The target is a HEAT repeat domain-containing protein from Methanomicrobiales, and the sequence used here may be just one domain of it.

Target sequence: MAYKWKNRTEVDEAVVVVMNSLDQGPDLSPWLVRTIKAAIADSDPEMGAYFHEEIKKHAPDAVRWFIK

The starting binder is a helical minibinder of 94 residues: PLFFLPEEVKEIIKEILKFGERKEEEIENGEIPVTEEELEEFKKELEEFEEKMKDKENKRIVRFLVRMVMSTLREKIRERRRRERRGEGGEENQ

Modelled complex:
């Protein structure tokens, strides 16, 4: 079972990781992307929706990796 | 802004991600399966980075990442174990 987000605070922490990964280079680690997608799939749907909203707001350059 | 982390923390994040990627490859492709005991040792190494964080917010970010990496690796170990049980006596032995 992949990592399951417990609350919105953990989603915020994931968004911070993404933001700071983009700051280090133009591409996200493929491993990070796969790991987050797995967590979204195993978490309650509202956590995934919140992650997508926060990425659009705070890390728009990452949208293409997570939102089709 | 609060979303920007110190350079040292960003470097630690990068190292944790590289660790996870490397270990996942070892778990999937290694001739000798990585054990959960070995993975626990890797977790302790990663937690040393966490313990170096004096700022509680930075520590929370690193701790979250460490947890996510470890959960992923544990699942890969379980997947490898299931595959080996199914393939026992056959496909990887000549």

The site is mostly helical. One target helix presents acidic Glu10 and Glu13, hydrophobic Val16 and Val17, and polar Asn20, Asp23 and Gln24. Another contributes Trp31, Leu32, Thr35 and Ile36, while the target's N-terminal loop adds Met1, Tyr3 and Trp5. The binder meets this surface with its opening loop and helices 1 and 3.

Every structure and outcome here is an in silico prediction, not a measurement. Each step edits the parent sequence, meaning the best binder so far, and is compared with it.

## Step 1: E24Q and F64I

The edits are E24Q and F64I, and the verdict is a gain in predicted binding. In helix 1, Gln24 keeps the glutamate's hydrogen bond and packing with target Trp31 but gives up its salt bridge to target Arg34. In helix 3, Ile64 still meets target Tyr3, Glu10 and Glu13, without reaching Trp5 and Ala14 as phenylalanine did.

Nearby, binder Leu65 now packs against target Val17, and binder Met68 trades target Thr35 for Trp5. A smaller residue at 64 may let its neighbours settle, though neither edit is tested alone. Both are carried forward.

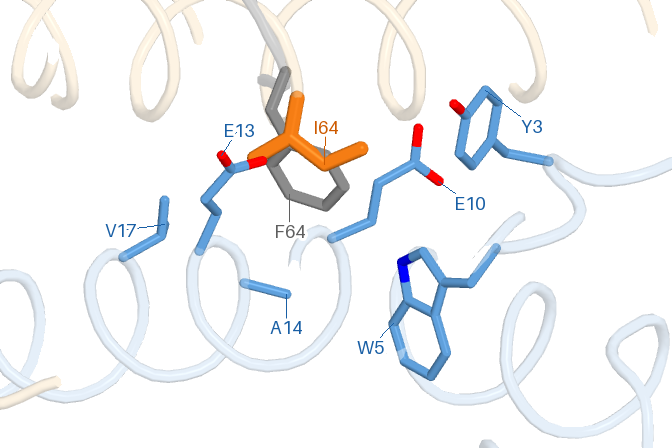
F64I beside target Tyr3, Trp5, Glu10 and Glu13, with the old side chain in gray, the new one in orange and target residues in blue. In every panel, a dashed line is a polar contact in that particular model; the discussion ignores those that don't recur across predictions.

## Step 2: R60H, I64V, L73F and R78K

The variant with R60H, I64V, L73F and R78K, modelled with the target, is seemingly a much weaker binder. In helix 3, His60 replaces a salt bridge to target Glu13 with a hydrogen bond and packing, and the shorter Val64 loses target Tyr3. Positions 73 and 78, which only grazed the target, now make no lasting contact. Valine may be too small at 64, but any of the edits could contribute. The parent sequence stays.

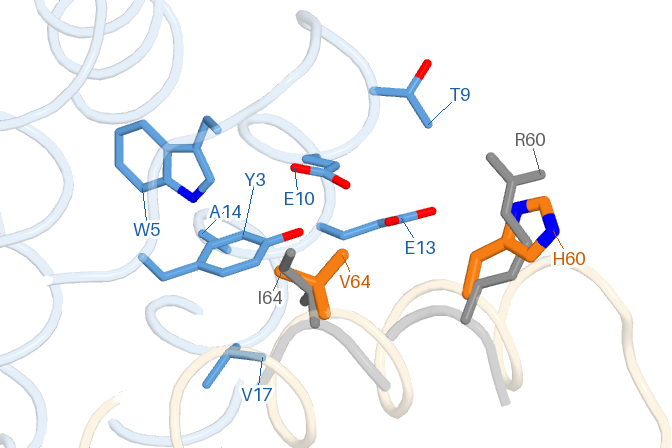
I64V and R60H near target Tyr3, Glu10 and Glu13.

## Step 3: L5K and L65K

With L5K and L65K, predicted affinity falls sharply. The variant has no reliable modelled pose, so only the old contacts can guide us. Binder Leu5, in the opening loop, rests on target Val16 and Asn20, and binder Leu65 on target Val17. Burying a charge against valine means stripping away water with no compensating partner, which plausibly explains the rejection of this pair.

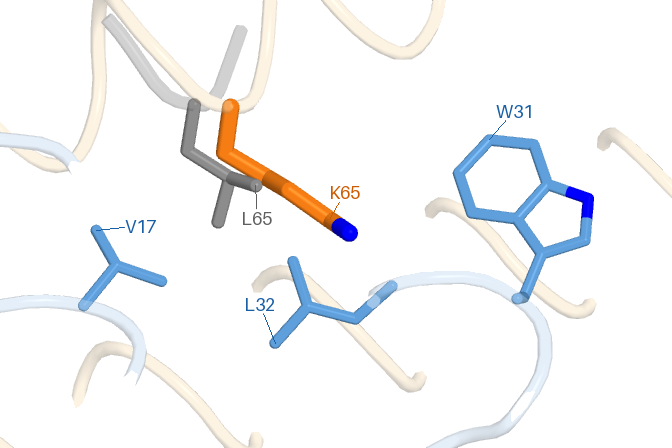
L65K laid onto the parent sequence's pose, with target Val17, Trp31 and Leu32.

## Step 4: R60K

Introduced into the parent sequence, R60K produces essentially no change in predicted binding. Lysine keeps the positive charge but only brushes target Glu13, where arginine formed a salt bridge. Elsewhere, binder Lys14 gains packing against target Gln24. The bridge therefore seems dispensable, at least while a positive charge remains nearby. Arg60 is retained.

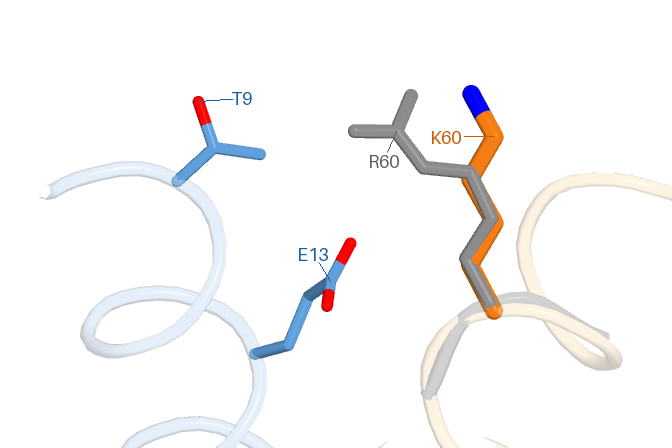
R60K beside target Thr9 and Glu13.

## Step 5: I61L, T72H, E75N and R78K

For I61L, T72H, E75N and R78K together, the computed verdict is a large loss. All lie in helix 3. Leu61 keeps isoleucine's contacts with target Glu13 and Val16, and His72 keeps threonine's with target Trp31 and Thr35, adding a hydrogen bond to the Trp31 backbone. Position 78 remains marginal.

Asn75, however, loses the glutamate's packing and hydrogen bond to the backbone of target Met1, and binder Lys10 stops packing against target Asn20 and Asp23. Those losses may outweigh the new bond. The set is discarded.

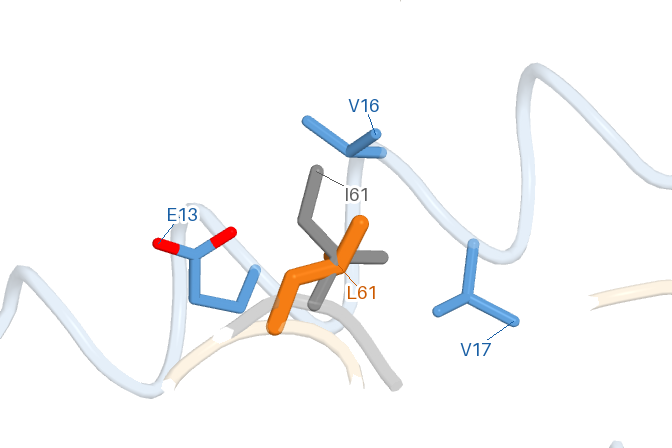
I61L beside target Glu13, Val16 and Val17.

## Step 6: L73S

Modelled in the complex, the L73S variant is seemingly a weaker binder. Leu73, in helix 3, hardly reaches target Trp31, and serine makes no stable contact. Packing against target Gln24 passes from binder Lys10 to Lys14. These small changes do not explain the result. Leucine favors a helix more than serine does and may support the binder's own fold. It stays.

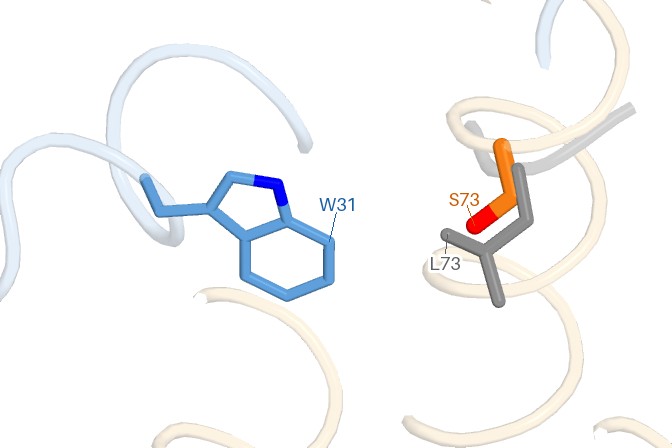
L73S near target Trp31.

## Step 7: L5M and I13F

With L5M and I13F, the computed affinity drops steeply. Binder Met5 keeps leucine's contacts with target Val16 and Asn20. In helix 1, Phe13 packs against target Val17 and Asn20, where isoleucine only skimmed the surface. Meanwhile, binder Lys10 loses its packing against target Asn20 and Asp23. The ring may be crowding a neighbour, although methionine could share the blame. Neither edit is kept.

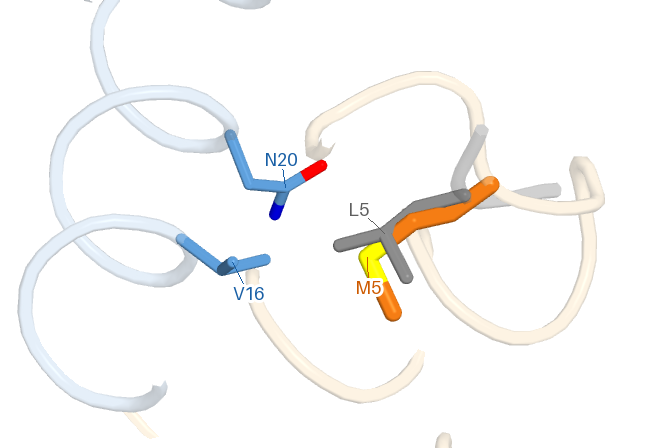
L5M beside target Val16 and Asn20.

## Step 8: G20I and R60K

Placed in the parent sequence, G20I and R60K produce a loss in predicted binding. Lys60 again only grazes target Glu13. Since that edit was neutral alone, suspicion falls on G20I in helix 1. Glycine lay just within reach of target Trp31; isoleucine makes no lasting target contact, and binder Gln24 loses its hydrogen bond to Trp31. Added bulk may disturb how the helix sits, and the pair is dropped.

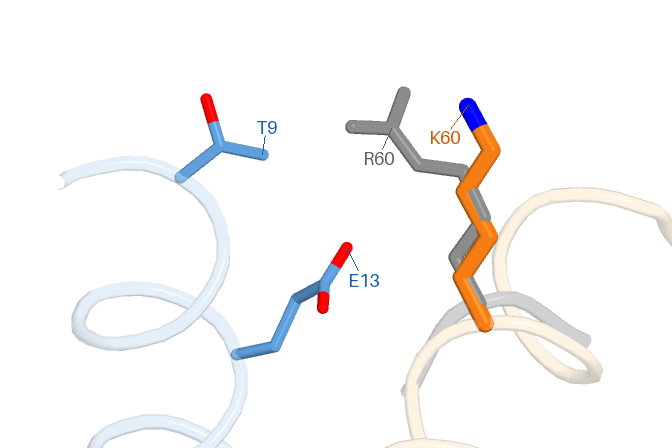
R60K with target Thr9 and Glu13.

## Step 9: L65F

The edit is L65F, and the predicted verdict is a large loss. Binder Phe65 keeps target Val17 and also reaches Leu32. However, binder Ile61 loses target Val16, and binder Ile64 loses target Tyr3. The ring probably props helix 3 away from its other partners, so a side chain can gain contacts while the interface suffers. Leu65 remains.

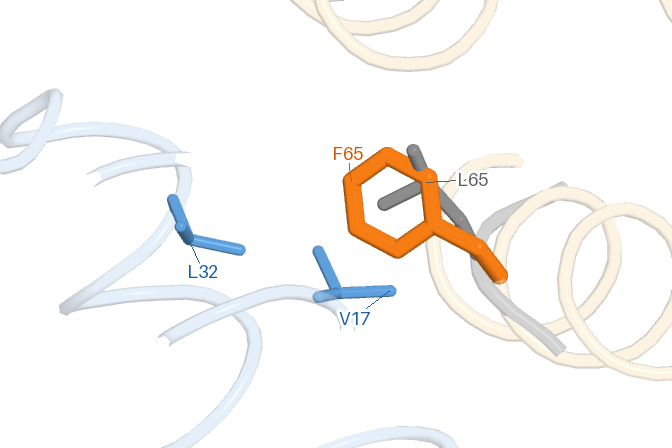
L65F beside target Val17 and Leu32.

## Step 10: M68L, L73K, E75R and R78Q

The variant carrying M68L, L73K, E75R and R78Q looks, in the model, like a far weaker binder. No dependable pose emerges. In the parent sequence, Met68 fits among target Tyr3, Trp5 and Ile36, Glu75 holds target Met1, and positions 73 and 78 are peripheral. Branched leucine may not follow the path of flexible methionine, but the charge changes along helix 3 could also matter. None is carried forward.

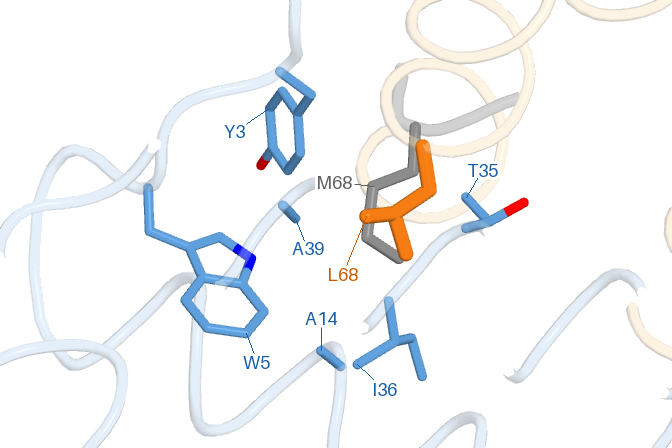
M68L among target Tyr3, Trp5, Thr35, Ile36 and Ala39.

## Step 11: E21D and V69L

With E21D and V69L, predicted affinity falls. Both binder positions flank target Trp31, from helices 1 and 3 respectively. The shorter Asp21 largely loses glutamate's packing against the ring, while Leu69 keeps that contact and extends to target Thr35. Binder Gln24 also loses its hydrogen bond to Trp31, suggesting that the fit around this tryptophan is easily upset. The parent sequence stands.

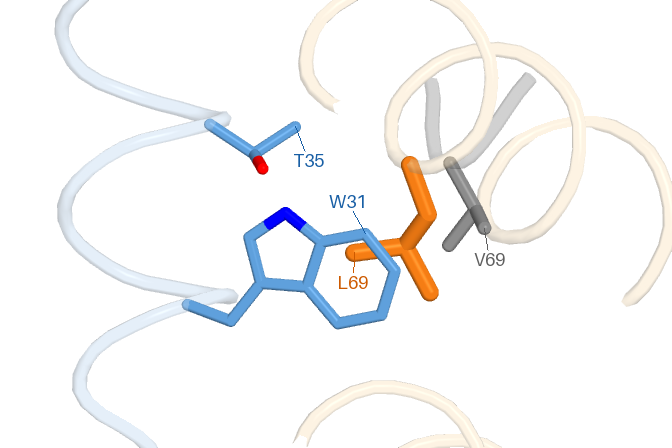
V69L beside target Trp31 and Thr35.

## Step 12: L17W and M68F

Introduced together, L17W and M68F produce a large loss in predicted binding. The model cannot place this variant with confidence. Binder Leu17, in helix 1, already touches target Trp31 and Leu32, and binder Met68 sits among target Tyr3, Trp5 and Ile36. Rigid rings in these occupied spaces probably overfill the interface, though we cannot tell which does more harm. Both are rejected.

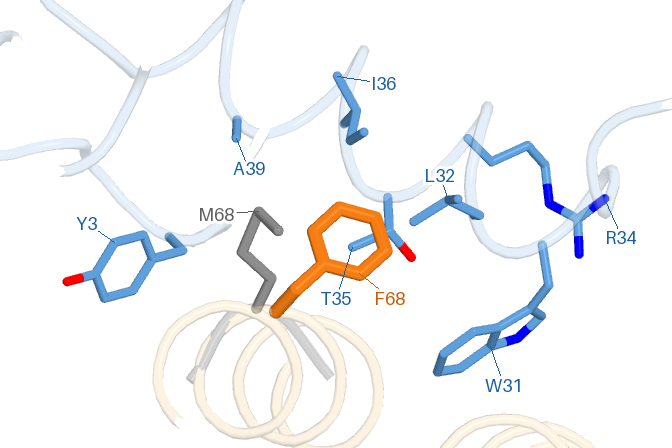
M68F laid onto the parent sequence's pose, with target Tyr3, Trp31, Thr35 and Ile36.

## Step 13: K10S, E21W, I61Y and L65V

For K10S, E21W, I61Y and L65V, the computed verdict is a loss. Binder Trp21, Tyr61 and Val65 keep their predecessors' target partners. The clearest change is in helix 1, where Ser10 hydrogen-bonds to target Asn20 and Gln24 but gives up lysine's packing and its salt bridge to target Asp23. A long, positive side chain may suit that acidic edge better, although the edit is not isolated. The set is not kept.

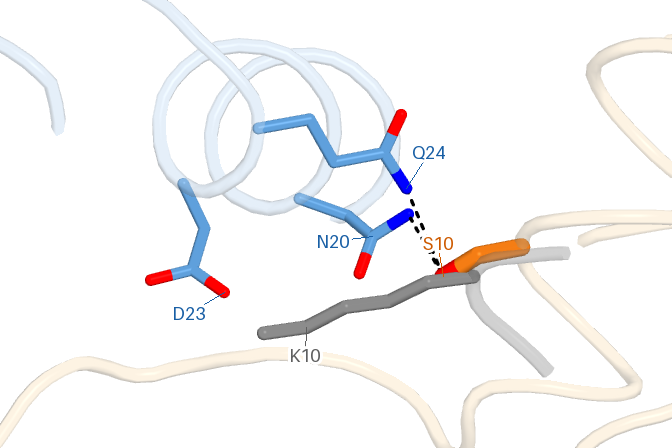
K10S beside target Asn20, Asp23 and Gln24.

## Step 14: R60I and E75F

Modelled with the target, the R60I and E75F variant is seemingly a much weaker binder. Binder Ile60 touches target Glu13 but cannot balance its charge. Binder Phe75 has no side-chain group to hydrogen-bond to the backbone of target Met1, and hardly meets it. Binder Ile64 also loses target Tyr3. Hydrophobic groups appear to be poor substitutes for these polar ones, and the parent sequence is unchanged.

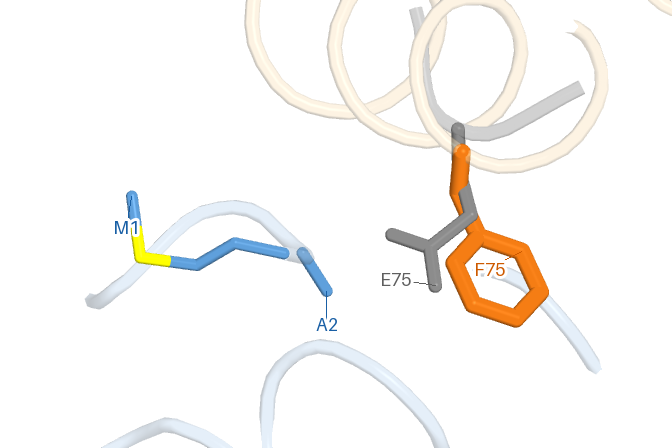
E75F near target Met1 and Ala2.

## Step 15: L17T

With L17T, predicted affinity rises. Binder Thr17 keeps target Leu32 but lets go of Trp31. A smaller, partly polar residue may give the tryptophan room, which would fit the poor result of the variant containing L17W. An unfavorable approach between binder Glu7 and target Asp23 also disappears, but it did so in several losing variants too, so it is a weak explanation. L17T joins the parent sequence.

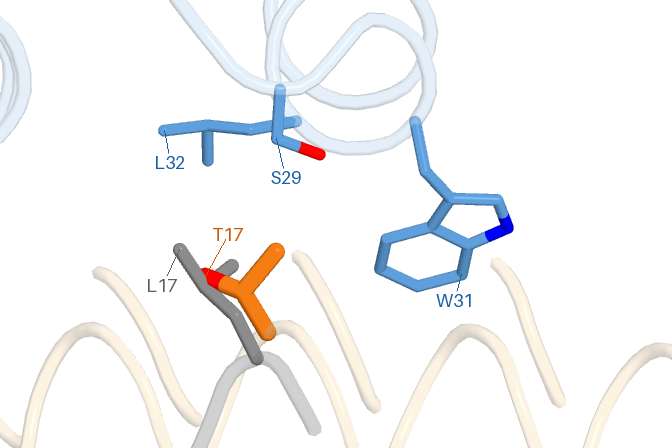
L17T beside target Ser29, Trp31 and Leu32.

## Step 16: P1S, F3L, E57K and S71G

Introduced into the new parent sequence, P1S, F3L, E57K and S71G produce a gain in predicted binding. Binder positions 1 and 57 have no lasting target contact before or after. In the opening loop, Leu3 keeps the backbone hydrogen bond to target Asn20, while binder Leu2 takes over the packing against target Val16. In helix 3, Gly71 gives up serine's packing against target Ala2 and Tyr3, and binder Glu75 now lies near the like-charged target Asp42.

The smaller residues may let the loop and helix seat better, but the contacts do not single out a cause. All the edits are carried forward.

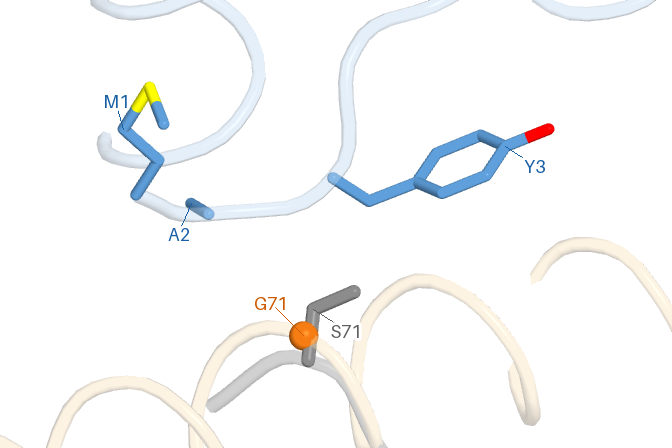
S71G beside target Met1, Ala2 and Tyr3.

## Step 17: K18E and T72F

The edits are K18E and T72F, and the verdict is a loss in predicted binding. Binder position 18 stays clear of the target, though reversing its charge could affect helix 1. Binder Phe72 spreads across target Trp31, Arg34, Thr35 and Ala38 but loses threonine's hydrogen bond to Thr35. Histidine kept that bond in a variant that also lost, so compact size may matter as well as polarity. The pair is dropped.

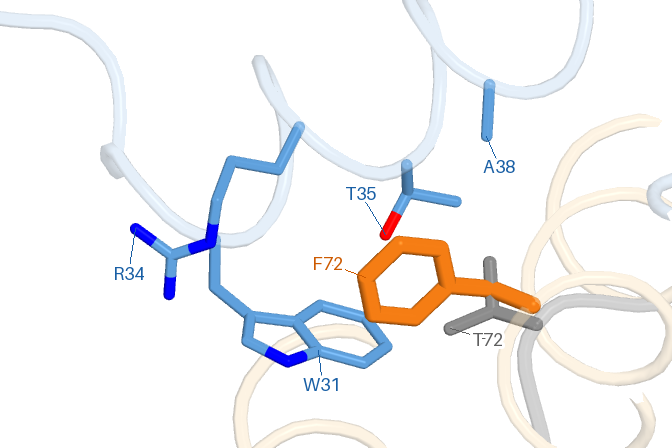
T72F beside target Trp31, Arg34, Thr35 and Ala38.

## Step 18: L3I, K10L, K14Q and E21V

In the modelled complex, the variant with L3I, K10L, K14Q and E21V is seemingly a weaker binder. Binder Ile3 adds packing against target Val16, and binder Val21 still meets target Trp31. Binder Leu10 keeps target Asn20 and Gln24 but loses Asp23, salt bridge included, while binder Gln14 largely withdraws from target Gln24. As in step 13, losing Lys10 accompanies a setback, though other edits again cloud the inference. The parent sequence stays.

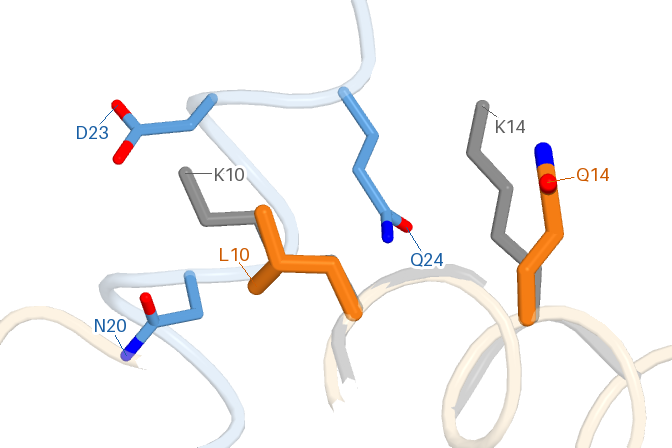
K10L and K14Q beside target Asn20, Asp23 and Gln24.

## The resulting design

The best design comes from step 16 and carries P1S, F3L, L17T, E24Q, E57K, F64I and S71G. It is predicted to bind far better than the starting design, with a confidently modelled interface.

Final sequence: SLLFLPEEVKEIIKEITKFGERKQEEIENGEIPVTEEELEEFKKELEEFEEKMKDKKNKRIVRILVRMVMGTLREKIRERRRRERRGEGGEENQ

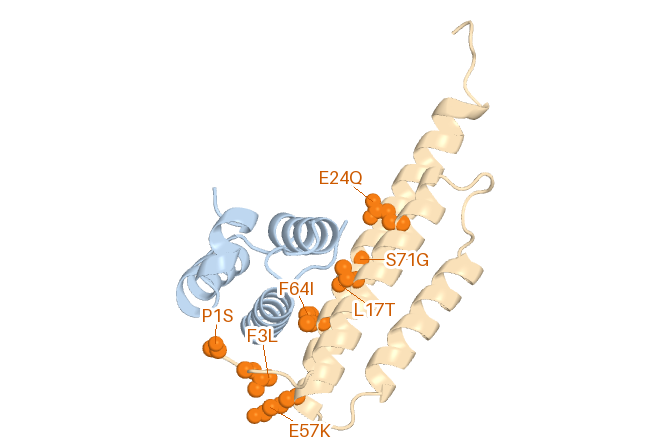
The whole final complex, with the target in pale blue, the binder in pale orange and side chains that differ from the start as orange spheres.

## What this target wants

The predictions favor a hydrophobic centre of moderately sized, non-aromatic side chains. Binder Leu2, Leu5, Ile61 and Leu65 cover the patch at target Val16 and Val17, while binder Ile64 and the flexible Met68 meet target Tyr3 and Trp5. Around target Trp31 and Leu32, they favor compact binder residues (Thr17, Gly20, Val69 and Thr72), with the longer, polar Glu21 and Gln24 lying against the ring.

At the edges, the favored binder has Lys10 opposite target Asp23, arginine or lysine at 60 near target Glu13, and Glu75 by target Met1. Its opening loop makes backbone hydrogen bonds to target Asn20, and Leu73 is worth keeping despite its slight contact.

The predictions disfavor charges on the valine patch, stripping charge from the edges, and new aromatic rings in the interface. Because many edits came in groups, the firmest lessons are the single ones: threonine over leucine at 17, leucine over phenylalanine at 65, and leucine over serine at 73. On this target, a close fit appears to matter more than extra contact.